The target is an N-acetyltransferase from Arcobacteraceae.

Target sequence: MTLKSHTQIKNYERLLVDIESFYPNFKTWYSTKVIPGIINDTREILTEYREDTLVGIAIIKKEKQEQKICTIKIIPEYQNRGIGVKLFKRALNKLSTDKPFVTVPEERFHEFHKIFIHFGFKLTEVKTGYYRKGKKEYIYNGSLKD

Starting binder: NEEEEEEEEEERERRDEQLLAALDHFIENFGDEVNKEDLREFIELLEKRVPKIKNPELKKLLEKQLKEVEKLYKRKIEEDDDEQ

Computed backbone of the complex, before any changes:
């Protein structure tokens, strides 16, 4: 899977900008954690396409001591079509644990909660204001530290 | 066995393609905003990774990307000197 065309790169940008709206420290996290992790194979980005349009991404962390699903994002036009669940299942297949750490913003809770429970995930924490003032983050299989 | 080796090679090539795509996006959208310390780390990591890439087309493209990151780093160093 490659992002060789300018159109694919621009769609990738759309997905990252959407992530930034949920996580104000995204740029620092992306440049200091994600990019170095992709370069040294400790992180991976999974992509989903529909008719040559990049419609979704997942970012995972694959370190021996820590396995995470860091984010799953789908462009709005393609939400609620099972693409997020497909990315989630692909992410699980790439990780060495069946219960990775994952967080979900309140806007996405209803989309993912039932599938997470089906896979045996445990809702362990609900934090308000951690990323965004007045907004809840739902945490599974662990707790937020940073 | 040969099937496992082919799957590992295909997986490695896929990650190399993903790295190229991620760097393309990063340079275009975040290159001016990243500090010189992070750029130096990117250069050090890429200098270790790129020589090991087996697909020669991907290797050449990532070598070009490494040069782009080096240009950004030099520009950040020059900006610091001008501000003194």
């Amino acid at each position: 899977m490659t992002l060789k065309s300018h159109t694919q790169i621009k769609n990738y940008e759309r997905l990252l900008v959407d992530i930034e709206s949920f996580y104000p420290n995204f740029k620092t996290w992306y440049s200091t954690k994600v990019i170095p992790g992709i370069i040294n194979d400790t992180r991976e980005i999974l992509t989903e396409y529909r008719e040559d349009t990049l419609v979704g991404i997942a970012i995972i962390k694959k370190e021996k001591q820590e396995q995470k699903i860091c984010t799953i994002k789908i462009i709005p036009e393609y939400q609620n079509r099972g693409i997020g669940v497909k990315l989630f299942k692909r992410a699980l297949n790439k990780l060495s644990t069946d219960k990775p750490f994952v967080t979900v913003p309140e806007e996405r809770f209803h989309e993912f909660h039932k599938i997470f429970i089906h896979f045996g995930f445990k809702l362990t924490e609900v934090k308000t204001g951690y990323y965004r003032k007045g907004k809840k983050e739902y945490i599974y299989n662990g707790s937020l530290k940073d | 066995n040969e099937e496992e080796e082919e799957e590992e090679e295909e997986e490695r090539e896929r990650r190399d393609e993903q790295l190229l795509a991620a760097l393309d996006h990063f340079i275009e959208n975040f290159g001016d905003e990243v500090n010189k310390e992070d750029l130096r780390e990117f250069i050090e990591l890429l200098e270790k990774r790129v020589p090991k890439i087996k697909n020669p087309e991907l290797k050449k493209l990532l070598e070009k990307q490494l040069k782009e990151v080096e240009k950004l780093y030099k520009r950040k160093i020059e900006e610091d000197d001008d501000e003194q």

All structures and binding effects here are computed predictions, and none has been measured.

Round 1 is R15->K, and the modelled interface deteriorates. On the binder's first helix, lysine keeps arginine's salt bridge to target D41 and stays near the like-charged target K62. Binder Q18, F26 and N29 each lose some packing, though the local chemistry doesn't explain why.

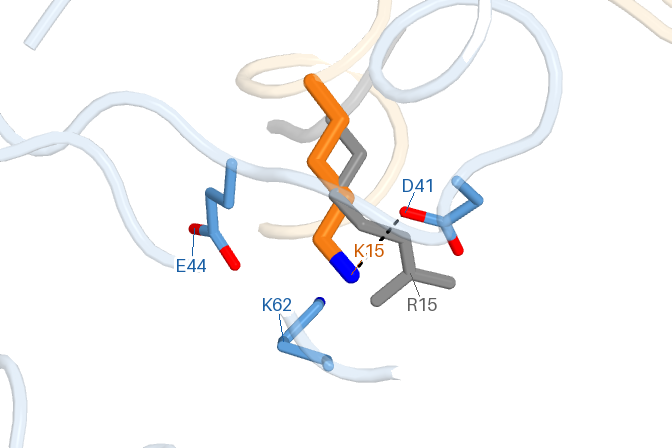
R15->K near target D41, E44 and K62, with the old side chain gray, the new one orange and target residues blue. These views use one predicted model apiece and draw its polar contacts as dashes; a bond that most other predictions lack is treated as absent in the text.

Round 2, R15->Q + E28->K, is predicted to bind more weakly. Glutamine trades the D41 salt bridge for a hydrogen bond to target E44, while position 28 goes from grazing target I9 to no stable contact. With lysine also falling short, charge alone may not explain arginine's value.

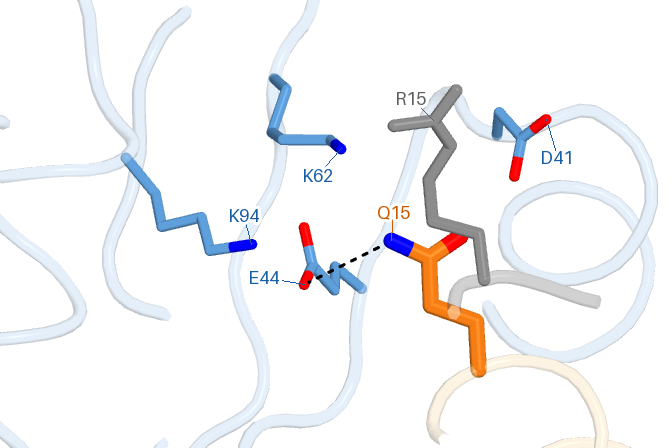
R15->Q with target D41, E44, K62 and K94.

With L46->I + R49->Q in round 3, the modelled interface deteriorates badly, leaving no reliable pose. Both sit on the binder's second helix, where L46 lay against target I39, and R49 hydrogen-bonded to the backbone of target I38 and I39 while pairing with D41. Losing that arginine is a plausible cause.

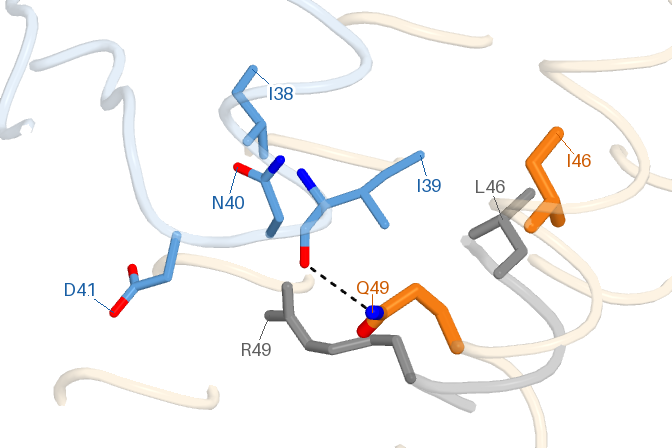
L46->I + R49->Q beside target I38, I39, N40 and D41.

Round 4 combines R15->K + L23->R and is predicted to bind far more weakly, with no convincing placement. The lysine alone still docked, so suspicion falls on putting a charge at position 23, where leucine brushed the hydrophobic target I35.

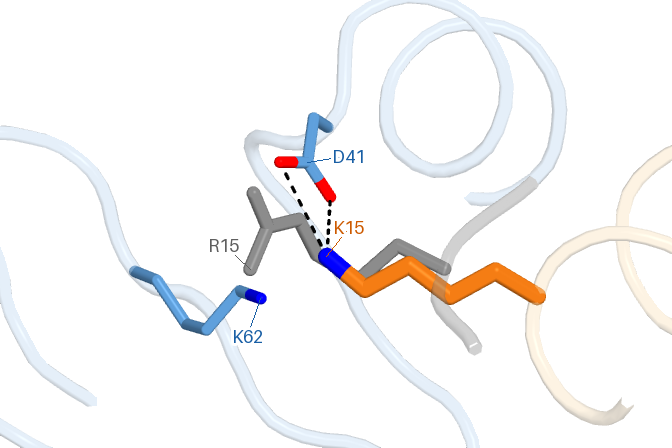
R15->K with target D41 and K62.

In round 5, D38->P + R49->F, the modelled interface deteriorates sharply and docking is again uncertain. Phenylalanine cannot supply R49's polar bonds, and proline may distort the second helix where D38 skimmed target S31 and T32. Either could be responsible.

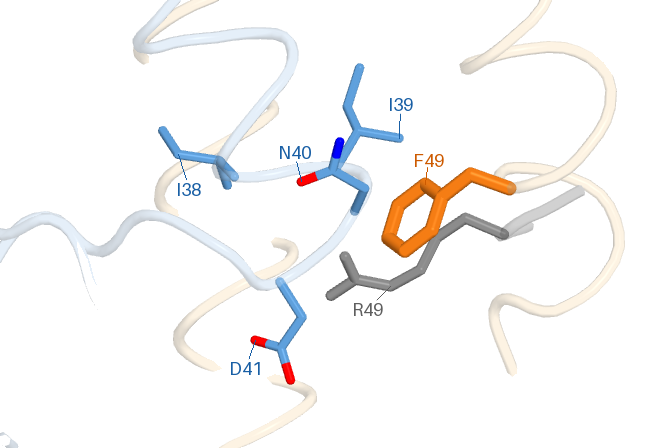
R49->F near target I38, I39, N40 and D41.

Round 6 brings H25->Y + F42->L, and the modelled interface improves. On the first helix, H25 touched target Y12, E13 and L16; the larger tyrosine gives up Y12 but reaches target F26 and Y30. On the second, leucine only grazes the patch around target I35 and I39 that F42 covered. Binder A22 gains a backbone hydrogen bond to target Y30, and L23 settles against I35. The substitutions may work together, and both enter the parent sequence.

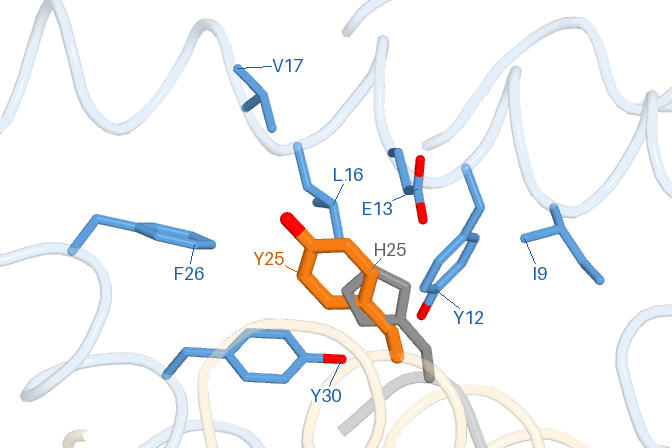
H25->Y among target Y12, E13, L16, F26 and Y30.

Round 7's A21->L is predicted to bind more tightly. Alanine on the first helix hardly reached target Y12, whereas leucine rests against it, probably burying more nonpolar surface. It is carried forward.

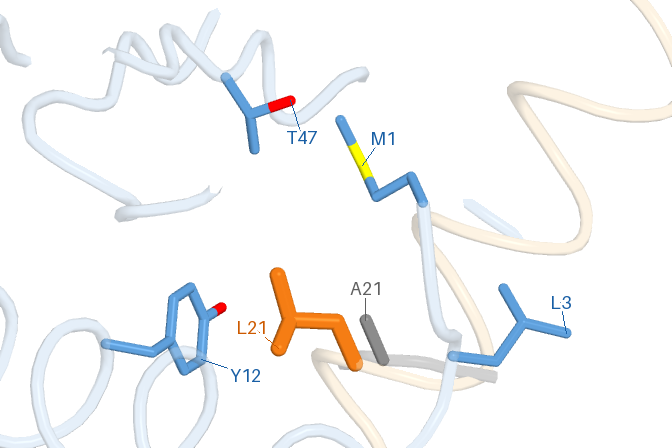
A21->L with target M1, L3, Y12 and T47.

L46->F, in round 8, makes the modelled interface deteriorate severely. Phenylalanine meets target I39 just as leucine did, and other contacts even appear. The ring may be too bulky, but the contacts don't account for the drop.

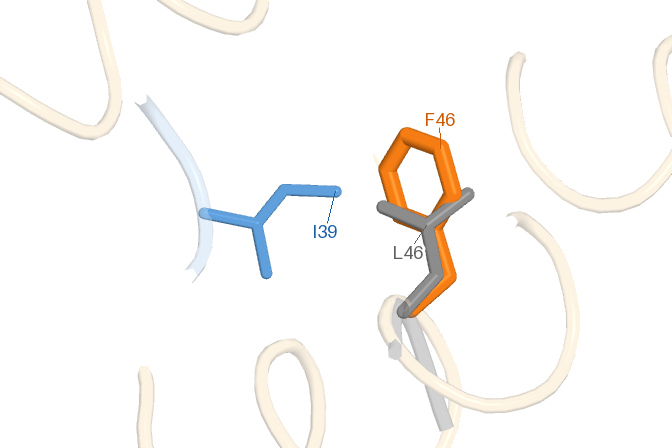
L46->F next to target I39.

Round 9 tries Y25->T + V34->I, and predicted binding is weaker. Y25, touching target Y12, E13, L16 and Y30 in this parent sequence, becomes a threonine that keeps only Y12 and L16. In the binder's loop, isoleucine makes firmer contact with target S31 than valine did, apparently too little to compensate.

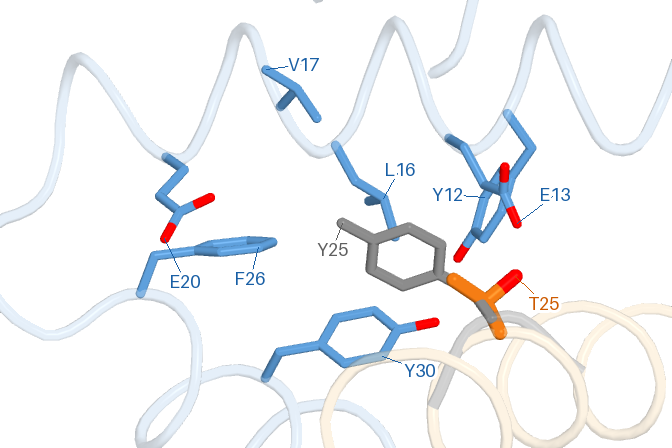
Y25->T facing target Y12, E13, L16 and Y30.

For round 10, L19->F + Y25->F, the modelled interface deteriorates greatly. Each keeps its partners: target I38 and I39 for position 19, and Y12, E13, L16 and Y30 for position 25. However, binder Q18 leaves target E44 and L23 leaves target I35. Crowding at 19 and the missing hydroxyl at 25 cannot be separated as causes.

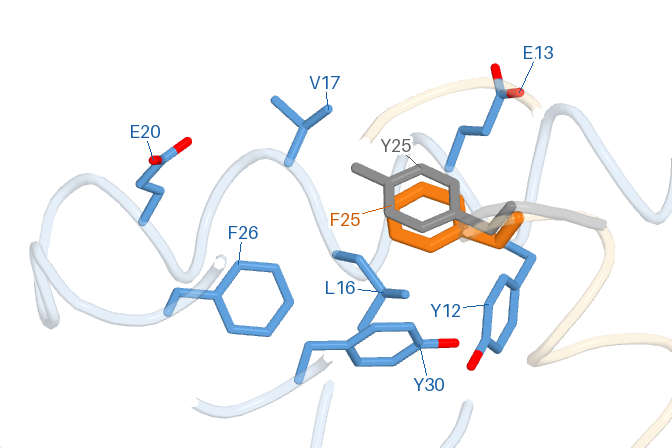
Y25->F with target Y12, E13, L16 and Y30.

Round 11, A22->I + E33->Q, is predicted to bind much more weakly. Isoleucine keeps the backbone bond to target Y30 and adds packing on Y30, I35, I38 and I45, but binder Q18 loses packing on E44 and I45, as though the helix were wedged away. In the loop, E33's salt bridge to target K27 becomes a neutral hydrogen bond, another possible cost.

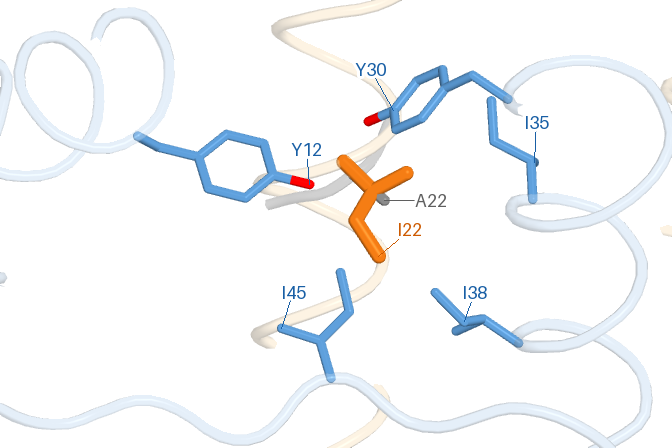
A22->I amid target Y12, Y30, I35, I38 and I45.

After E17->Y + L23->D in round 12, the modelled interface deteriorates drastically and no trustworthy pose remains. E17, on the first helix, had no lasting contact, while L23 lay on target I35. As in round 4, a charge beside that hydrophobic residue is the likelier problem.

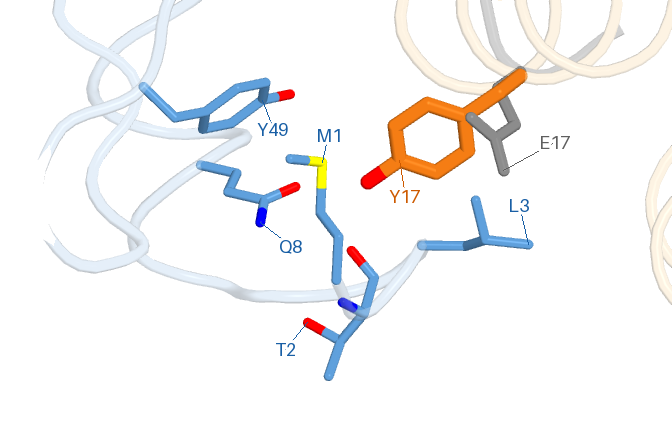
E17->Y laid onto the earlier design's pose, near target M1, T2, L3, Q8 and Y49.

Round 13 is L45->Q, and the modelled interface is essentially unchanged. On the second helix, glutamine covers target P36 and I39 as leucine did, suggesting that a long polar side chain can serve here. The parent sequence keeps leucine.

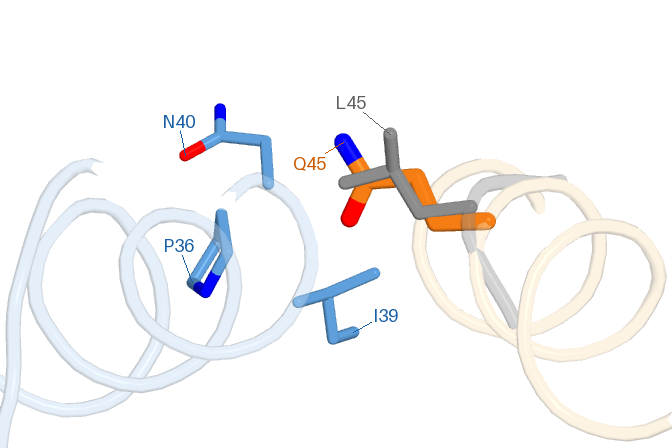
L45->Q beside target P36, I39 and N40.

In round 14, A22->E is predicted to bind far more weakly. Glutamate hydrogen-bonds to target Y12 and Y30, yet brings a charge up against the nonpolar I38 and I45. Binder Q18 loses its bond to the I45 backbone, and L23 loses I35. Together with round 11, this suggests there is little room beyond alanine.

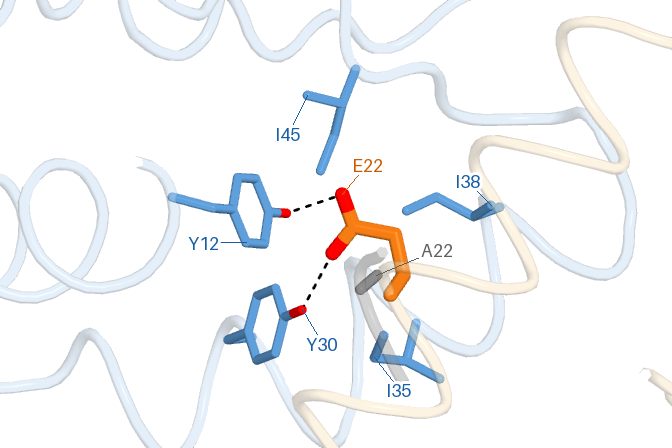
A22->E among target Y12, Y30, I35, I38 and I45.

With V34->L + L46->I in round 15, the modelled interface improves. Loop leucine lies against target S31 and T32, where valine barely reached S31, and isoleucine maintains contact with target I39. Binder Q18 moves from target E44 and I45 to hydrogen-bond with T47, L21 gains target I9, and R15 gives up its D41 salt bridge. Both substitutions join the parent sequence, though neither is tested alone. Tolerance of I46 here points toward R49->Q as the trouble in round 3.

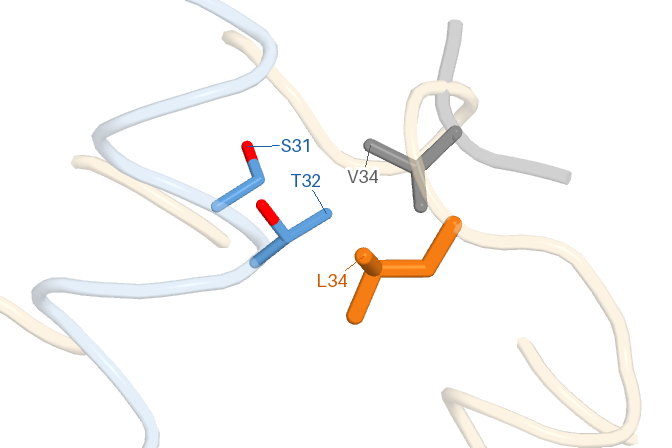
V34->L against target S31 and T32.

Round 16, F30->D + L45->T, makes the modelled interface deteriorate steeply. The loop's F30 lay against target F26, K27 and Y30; aspartate forms a salt bridge with K27 but abandons both aromatic rings, probably a poor trade. Threonine still touches target P36 and adds I39, while binder Q18 loses T47.

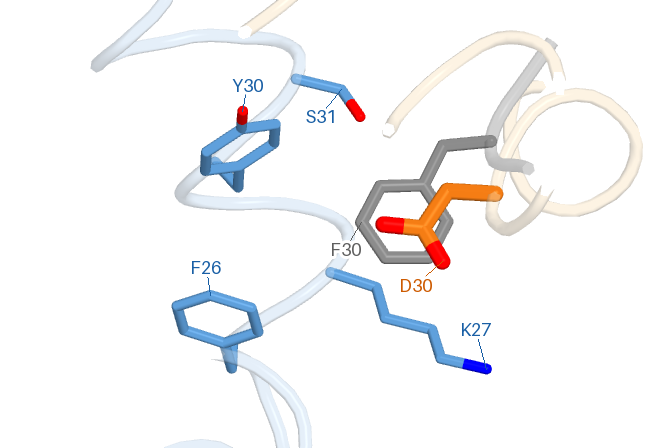
F30->D with target F26, K27, Y30 and S31.

L45->T + R49->Q, in round 17, is predicted to bind much more weakly, and the binder shifts position. Glutamine still touches target I39 but loses arginine's backbone hydrogen bond and D41 salt bridge. Threonine leaves target P36 and only skims I39. R49 again looks important, though threonine, also present in round 16, may share the blame.

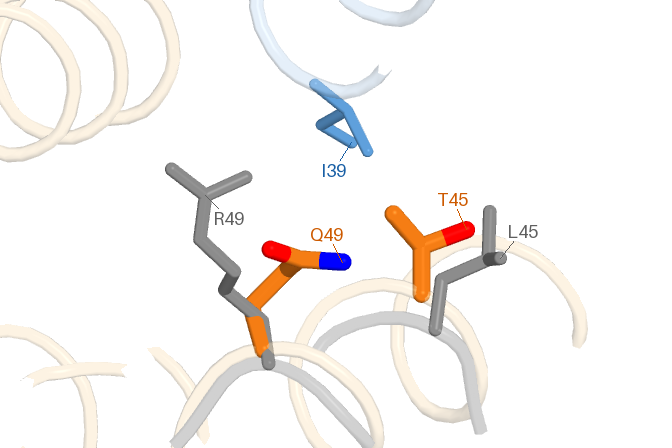
L45->T + R49->Q near target I39, with the old binder laid onto the new pose.

In round 18, Q18->I + L20->W, the modelled interface deteriorates. On the first helix, isoleucine packs against target Y12, I45 and T47 but cannot make glutamine's hydrogen bond to T47. Tryptophan reaches target I9 from a previously unengaged position. Binder L19 loses target I39 and E33 loses its bond to target T28, so the added bulk may unsettle the fit.

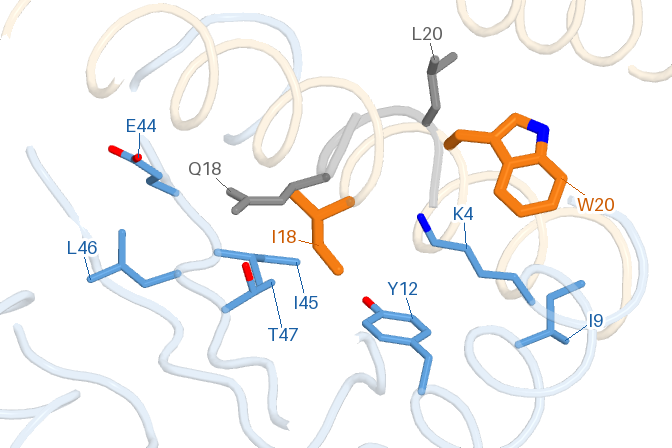
Q18->I + L20->W with target I9, Y12, I45 and T47.

The best design is the round 15 parent sequence, carrying A21->L + H25->Y + V34->L + F42->L + L46->I. Its interface is modelled confidently, and it is predicted to bind far more tightly than the start.

Final binder: NEEEEEEEEEERERRDEQLLLALDYFIENFGDELNKEDLRELIELIEKRVPKIKNPELKKLLEKQLKEVEKLYKRKIEEDDDEQ

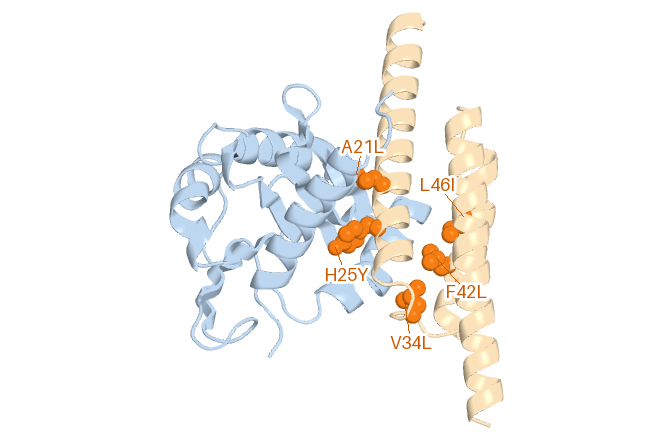
The final complex, with the target pale blue, the binder pale orange and side chains that differ from the start as orange spheres.

Against this target, the predictions favor a closely fitted hydrophobic face. On the binder's first helix, that means L19 against target I38 and I39, L21 against target I9 and Y12, and Y25 across target Y12, E13, L16 and Y30, with a small A22 whose backbone bonds to Y30. The loop suits an aromatic F30 by target F26 and Y30, and L34 by target S31 and T32. The second helix suits aliphatic L42 and I46 on target I35 and I39, and position 45 accepts leucine or glutamine.

The favored polar groups are arginine at binder position 15, Q18 bonding to target T47, E33 by target K27 and T28, and R49 engaging target D41 and the I39 backbone. The clearest things to avoid are glutamate at 22 and phenylalanine at 46. Paired substitutions also argue against bulk at 19 or 22, charge at 23 or 30, a short side chain at 25 or 45, and losing R49. Extra contacts often accompany weaker predicted binding, so judge a substitution by what its neighbours lose as well as by what it gains.